Fitting a nanobody to a bacterial DUF2249 protein

A tyrosine juts from a helix of this target, a bacterial DUF2249 domain-containing protein, and the starting nanobody gathered around its ring. The binding verdicts here rest on predicted structures, so both poses and outcomes were computed rather than measured.

Target sequence: MSDTEQVLDVRNEPPFRRHELIFRTYQALQPGEGFLLVNDHDPKPLYYQFSAEHAGEFTWDYVETGPDVWRVRIGRTAP

Starting nanobody: QVQLVESGGGLVQAGGSLRLSCAASGRILSNSIMGWFRQAPGKEREFVAVVHWDDGSTDYAHSVKGRFTISRDNAKNTVYLQMNSLKPEDTAVYYCAVIERRGRGFNRVYWGQGTQVTVSS

In silico complex, binder last:
């Protein structure tokens, strides 16, 4: 079991690429795993997208809420 | 069970306006989120606008903020999307959705059949 949390920092990514990168990272998770998303704004549109497409399968926990840096722990639910 | 019926789509020239409606049959739970998603050809379905059923708060995709306004009529279980200053990139099938947050670890999502919006240049 790794003590190292996977961090995905998208602040240096163009906006059009951020969505694909985040969902690819999520899709690679095993049940019970997660990653820390680091973003330059509140990723609420992403939360609604997860809520519509992955209802009941994901977790979403704000770790830091701006104003300059937003950190959200996104995980895949375990049985 | 919730069934959703969208209406109001159509063909419009750039700069024009349309108003979409989505009526829900059945009971909408107070902690639900209701709103609009859209899917352009060859693209994934994307968030457009939502209203939270409990407090009426709204959120919008960045690409539509300032141009689109979501509103609700709780008595009729209906949401509306007023779309102004339409652009060709707004062309998509618009889907109404209700996201029910049902206890821990369970959400249910109900989708409408979609209504086509086409914005010509």
């Amino acid at each position: 079991m790794s003590d190292t949390e996977q961090v995905l920092d998208v602040r240096n990514e163009p906006p059009f690429r951020r969505h694909e990168l985040i969902f690819r990272t999520y899709q690679a998770l095993q049940p019970g795993e997660g990653f820390l998303l680091v973003n330059d704004h509140d990723p609420k549109p992403l939360y609604y997208q997860f809520s519509a497409e992955h209802a009941g399968e994901f977790t979403w926990d704000y770790v830091e809420t701006g104003p300059d840096v937003w950190r959200v722990r996104i995980g895949r639910t375990a049985p | 069970q919730v069934q959703l019926v969208e209406s109001g789509g159509g063909l419009v020239q750039a700069g024009g306006s349309l108003r979409l409606s989505c009526a829900a049959s059945g009971r909408i739970l107070s902690n639900s989120i209701m709103g609009w998603f859209r899917q352009a050809p060859g693209k994934e379905r994307e968030f457009v606008a939502v209203v939270h059923w409990d407090d009426g708060s709204t959120d919008y995709a960045h690409s539509v903020k300032g141009r689109f306004t979501i509103s609700r009529d709780n008595a009729k279980n209906t949401v509306y999307l007023q779309m102004n200053s339409l652009k060709p990139e707004d062309t998509a099938v618009y889907y109404c959705a209700v996201i029910e947050r049902r206890g821990r670890g369970f959400n249910r999502v109900y989708w409408g059949q979609g209504t086509q919006v086409t914005v010509s240049s």

Numbering runs sequentially along each chain, without an antibody scheme. The tyrosine, target Tyr48, lay against binder Ile33, Phe37, Phe47 and Val50 and hydrogen-bonded to His52 and Asp59 in CDR2. Every swap below was made in the binder.

With the starting design as the baseline, Asp59Met + Ile99Gly sharply lowered predicted affinity. Asp59 had also formed a salt bridge with target Lys44, while Ile99 in CDR3 had rested on target Ser51 and Ala52. No reliable pose emerged, and either swap could have been responsible.

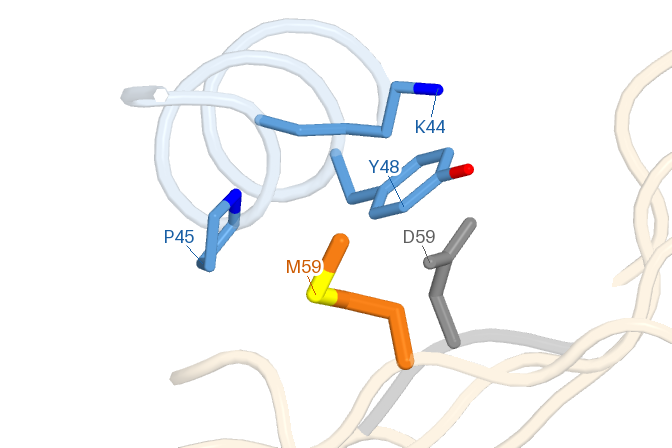
Asp59Met beside target Lys44, Pro45 and Tyr48, with the old side chain in gray, the new one in orange and target residues in blue. Each close-up shows one of several predicted models, with close polar atoms joined by dashes; the text follows the consensus of the predictions, so the two can differ.

The Val50Leu + Asp59Trp variant was a drop, predicted to bind far worse. It put larger side chains at two positions touching target Tyr48 and removed the charge facing Lys44. Crowding or lost pairing might explain why it found no convincing pose.

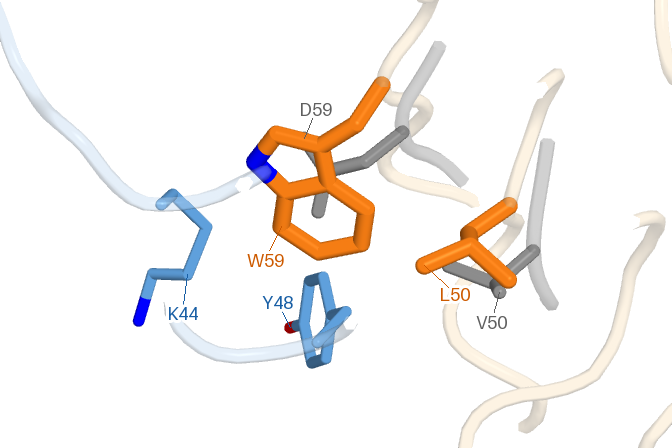
Asp59Trp and Val50Leu near target Lys44 and Tyr48.

Asp55Ser + Arg102Pro + Gly103Arg + Phe106Arg likely favored complex formation in the model, and became the running best. In CDR3, Arg106 leaned on target Gly56, which Phe106 had only grazed; the other swapped positions made no lasting contact. Binder Val109 reached target Ala55, but binder Arg45 lost its salt bridge to target Glu53, and binder Glu44 drew near that like charge. These mixed changes did not clearly explain the gain.

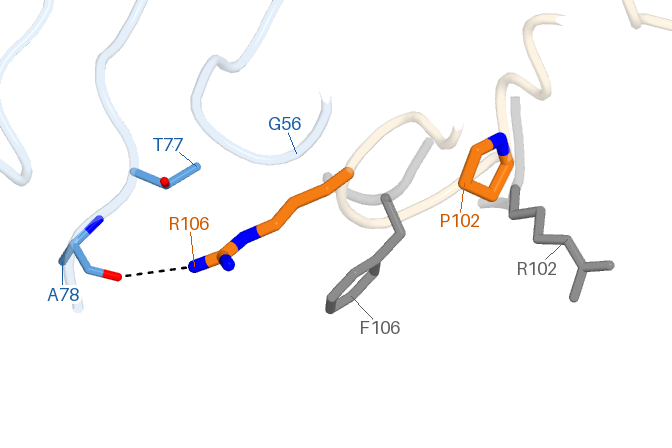
Phe106Arg and Arg102Pro with target Gly56, Thr77 and Ala78, the old binder overlaid on the new pose.

Predicted binding strength for Val50Phe + Asp59Leu seemed far lower than for the running best. Again, added bulk beside target Tyr48 came with loss of the acid facing Lys44, and the binder could not be placed reliably.

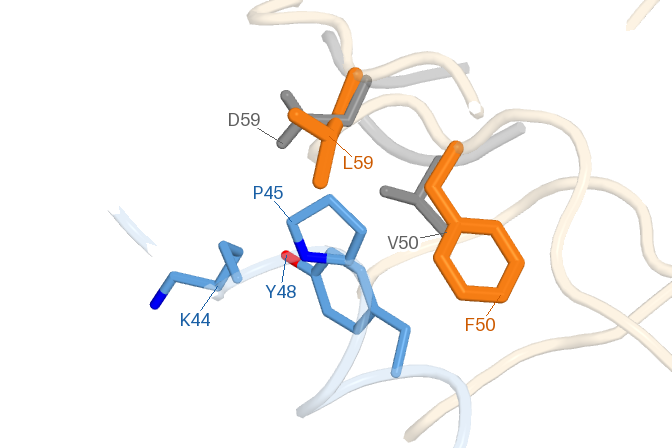
Asp59Leu and Val50Phe near target Lys44, Pro45 and Tyr48.

Against the running best, Asp59Ile alone cut predicted affinity steeply, leaving no trustworthy pose. Isoleucine can offer neither a salt bridge to target Lys44 nor a side-chain hydrogen bond to Tyr48. This isolated swap suggested that the missing carboxylate had hurt the earlier variants too.

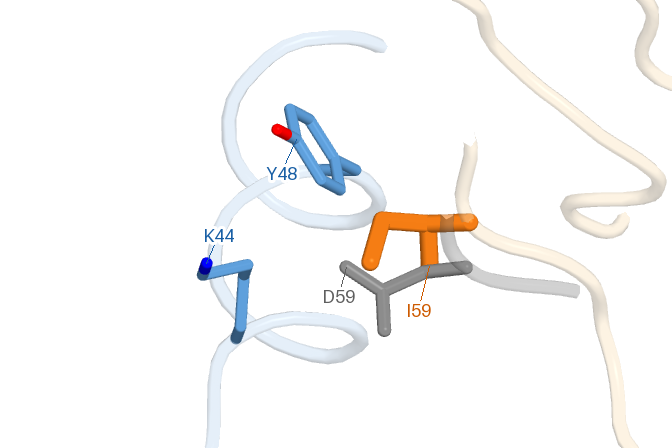
Asp59Ile beside target Lys44 and Tyr48.

The His52Ser + Asp59Gly variant was discarded, with much weaker binding predicted and no dependable pose. Both original residues had hydrogen-bonded to target Tyr48. Since both replacements were smaller, lost interactions seemed a likelier cause than crowding.

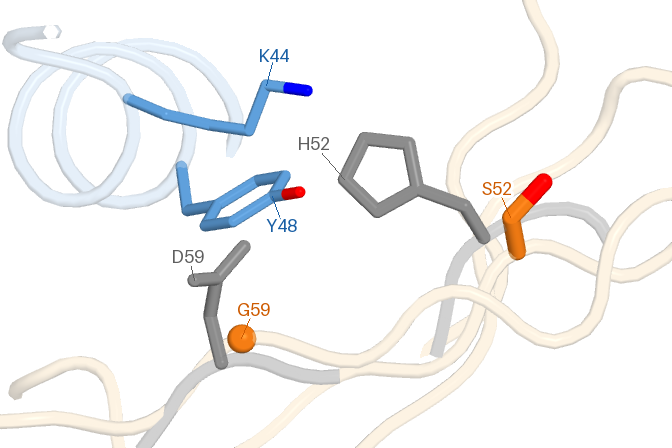
Asp59Gly and His52Ser near target Lys44 and Tyr48.

His52Met + Arg101Leu strongly disfavored complex formation in the prediction. Methionine gave up histidine's hydrogen bond to target Tyr48, and leucine replaced a CDR3 arginine that had lain against target Tyr47. Asp59 remained, yet no credible pose formed.

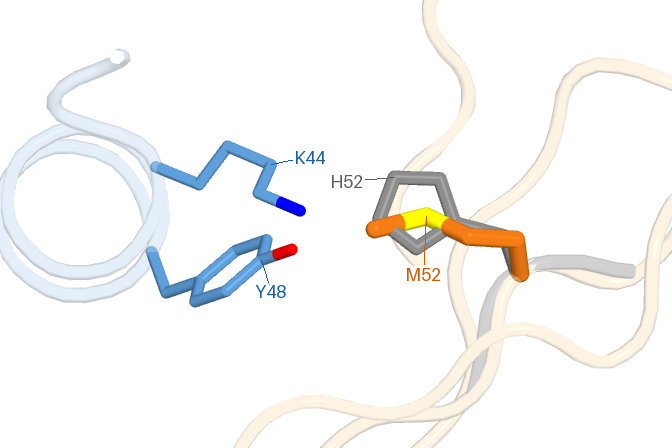
His52Met near target Lys44 and Tyr48, the variant overlaid on the earlier pose.

Modelled binding for Asp59Tyr + Arg106Leu came out weaker than for the running best. Leu106 still touched target Gly56, and Tyr59 still lay against target Lys44 and Tyr48, but the salt bridge and hydrogen bond were gone. Packing apparently could not replace that polar pairing, though the second swap may have contributed.

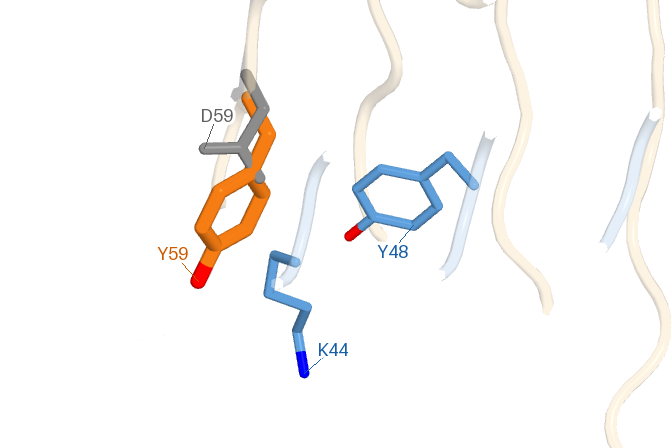
Asp59Tyr beside target Lys44 and Tyr48.

Relative to the running best, Ser57Leu + Arg101Glu + Arg106Lys + Val109Asn lowered predicted affinity. Glu101 only brushed target Tyr47, and Lys106 let go of Gly56. Asn109 traded valine's contact with target Ala55 for a hydrogen bond to the Ser51 backbone, while position 57 stayed out of contact. The new bond apparently did not offset the other changes.

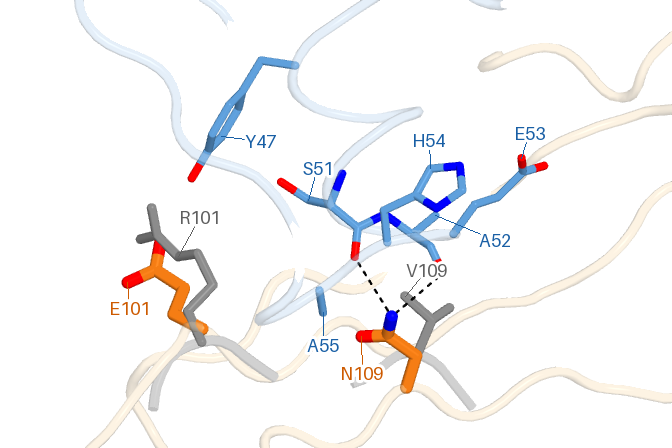
Val109Asn and Arg101Glu with target Tyr47, Ser51 and Ala55, the old binder overlaid on the new pose.

The Pro102Ile + Asn107His variant was set aside, with weaker binding expected. Neither residue at 102 held the target. Asn107 in CDR3 had hydrogen-bonded to target Tyr47, whereas histidine merely skimmed it and its neighbors, perhaps fitting less well than the compact amide.

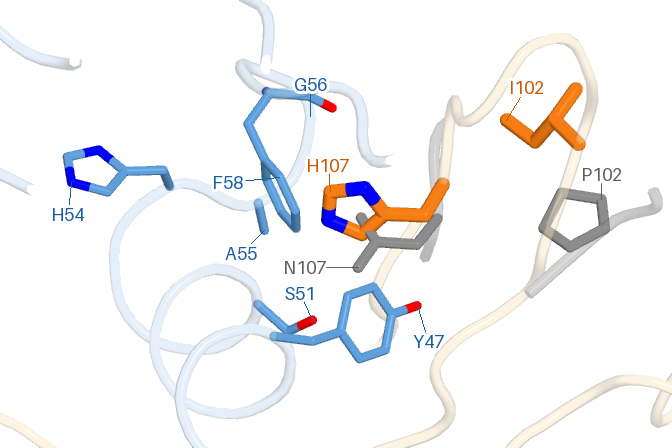
Asn107His and Pro102Ile near target Tyr47, Ser51, Gly56 and Phe58.

Leu29Ser + Asp54Gly favored complex formation in the model and was carried forward. These positions, in CDR1 and CDR2, had no lasting contact with the target before or after, so the contacts left the gain unexplained.

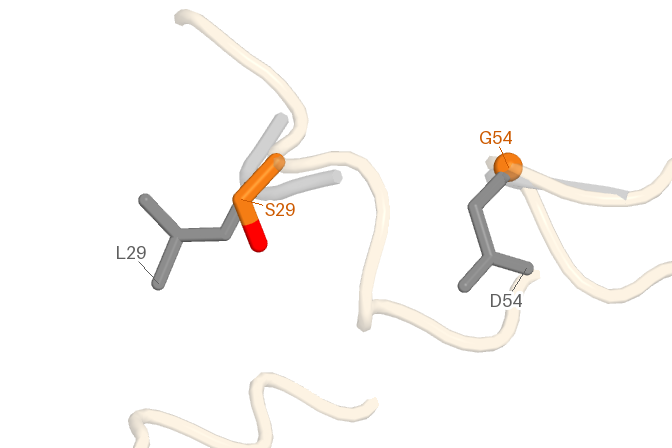
Leu29Ser and Asp54Gly, the old binder overlaid on the new pose, with no target residue near enough to draw.

Computed binding for Val50Phe + Val109Asn fell far below the running best. The valines had touched target Tyr48 and Ala55, respectively, and no reliable pose remained. Asn109 had allowed a pose earlier, which cast suspicion on the bulky Phe50 without proving it responsible.

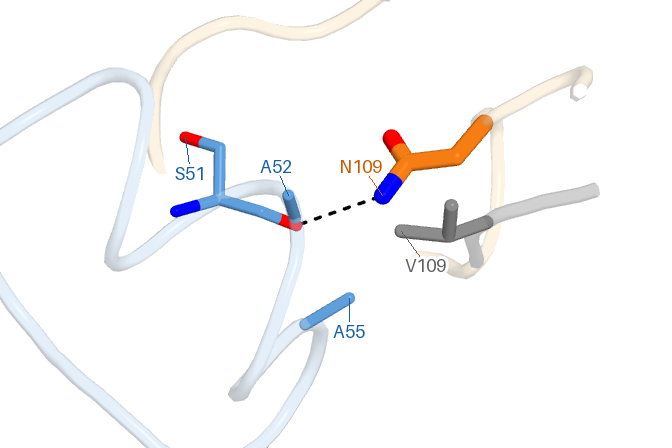
Val109Asn beside target Ser51, Ala52 and Ala55.

With the running best as the baseline, Arg101Gly raised predicted affinity and was kept. Arg101 had by then been hydrogen-bonding to target Tyr47; glycine hardly touched it, but binder Pro102 settled against the ring. Binder Glu44 and Arg45 gained contact with target Glu53 and Ala52, while Ile99 left target Ser51. Glycine may have let CDR3 reseat itself, a freedom the earlier leucine and glutamate would not have offered.

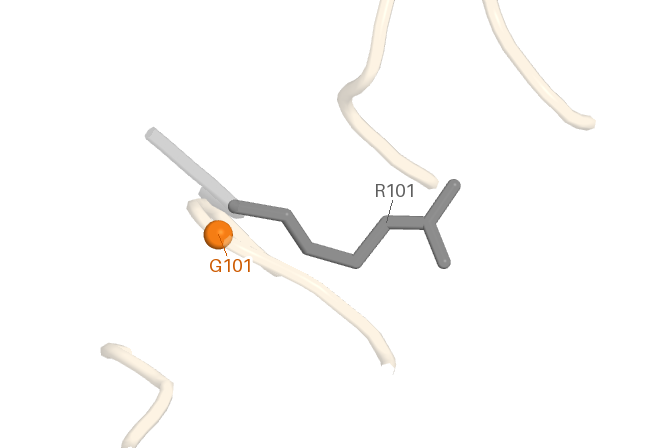
Arg101Gly, the old binder overlaid on the new pose, with no target residue near enough to draw.

The Ile33Thr + Pro102Tyr + Arg104Tyr + Arg106Thr variant was dropped, predicted to bind far worse. Thr33 scarcely reached target Tyr48, and Tyr102 left Tyr47. Tyr104 touched target Asp61 but lost the backbone pairing with Trp60, and Thr106 bonded to the Phe58 backbone instead of holding Gly56 and Thr77. Binder His52 also lost its bond to Tyr48, so the damage was spread widely.

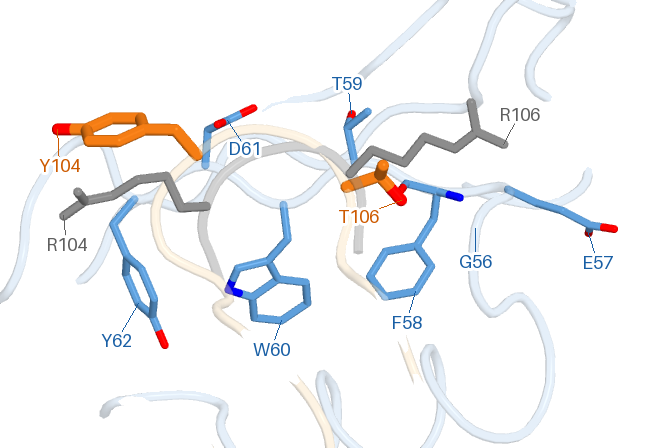
Arg106Thr and Arg104Tyr beside target Gly56, Phe58, Trp60 and Asp61.

Arg103Gly heavily disfavored complex formation in the model. In the running best, Arg103 had come to form a salt bridge with target Asp42, hydrogen-bond to Tyr62 and, through a backbone group, to Tyr47, and lie against Lys44 and Trp60. Glycine kept none of this. Arginine's long stem and charged tip seemed well suited to an aromatic patch with an acid at its edge.

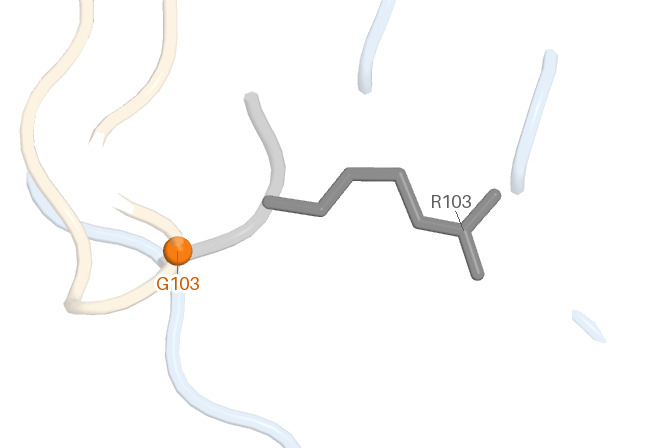
Arg103Gly, the old binder overlaid on the new pose, with no target residue near enough to draw.

Predicted binding for Pro102Met + Arg103Gln was far weaker than for the running best. Met102 stayed on target Tyr47, but the shorter, neutral Gln103 held nothing steadily. The pose moved, and binder Arg104 lost its backbone bond to target Trp60, consistent with Arg103 anchoring the loop.

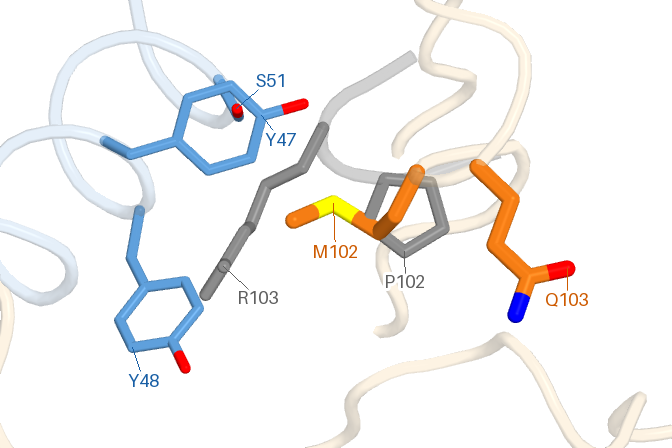
Arg103Gln and Pro102Met with target Tyr47, Tyr48 and Ser51, the old binder overlaid on the new pose.

Compared with the running best, Asn107Ser greatly lowered predicted affinity. Asn107 had been hydrogen-bonding to target Tyr47, Ser51 and the Gly56 backbone while resting on Phe58. Serine only grazed Ala55 and Gly56, and binder Arg103 lost its salt bridge. With serine too short and histidine possibly too bulky, the amide appeared to be the best fit.

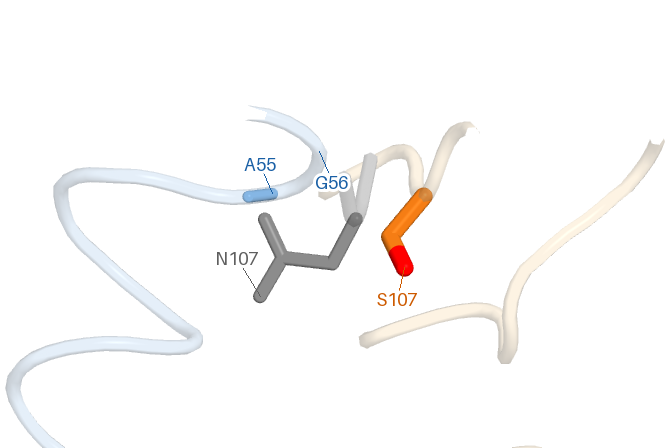
Asn107Ser near target Ala55 and Gly56, the old binder overlaid on the new pose.

The Pro102Leu + Arg103Asn + Gly105Met + Val109Ala variant was a drop, with far weaker binding predicted. Leu102 stayed on target Tyr47, but Asn103 retained only the backbone bond to it. Met105 lost glycine's backbone bonds with target Trp60 and Asp61, and Ala109 moved from target Ala55 to Ala52. The pose shifted, and even the salt bridge from binder Asp59 to target Lys44 broke.

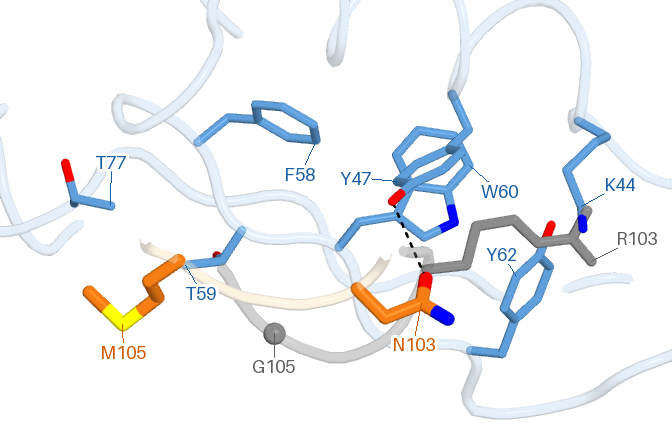
Arg103Asn and Gly105Met near target Tyr47, Phe58, Trp60 and Tyr62.

The best design overall carried Leu29Ser + Asp54Gly + Asp55Ser + Arg101Gly + Arg102Pro + Gly103Arg + Phe106Arg. Its predicted binding was far better than the starting design's, although confidence in the interface was only moderate.

Final nanobody: QVQLVESGGGLVQAGGSLRLSCAASGRISSNSIMGWFRQAPGKEREFVAVVHWGSGSTDYAHSVKGRFTISRDNAKNTVYLQMNSLKPEDTAVYYCAVIEGPRRGRNRVYWGQGTQVTVSS

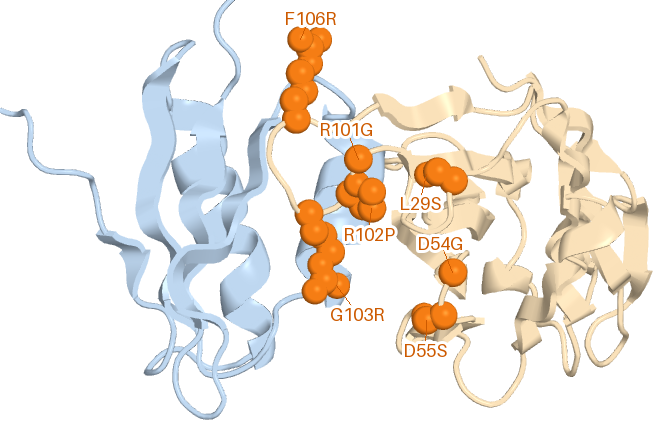
The final complex, with the target in pale blue, the binder in pale orange and side chains changed from the start as orange spheres.

Around target Tyr48, the predictions favored binder Asp59, pairing with both the tyrosine and Lys44, supported by His52 and nonpolar Ile33, Phe47 and Val50. In CDR3, they favored a long, positive Arg103 reaching target Asp42 across the aromatic patch, and the Asn107 amide linking target Tyr47, Ser51 and Gly56. Glycine suited binder position 101, while the backbone of 104 and 105 paired with the target strand at Trp60, and Arg106 lay over Gly56 and Thr77.

The clearest things to avoid, each tested alone, were removing the acid at 59, stripping the arginine from 103 and shortening the amide at 107. Enlarging Val50, replacing His52 and adding bulk at Gly105 also accompanied large predicted losses, but only in combination with other swaps.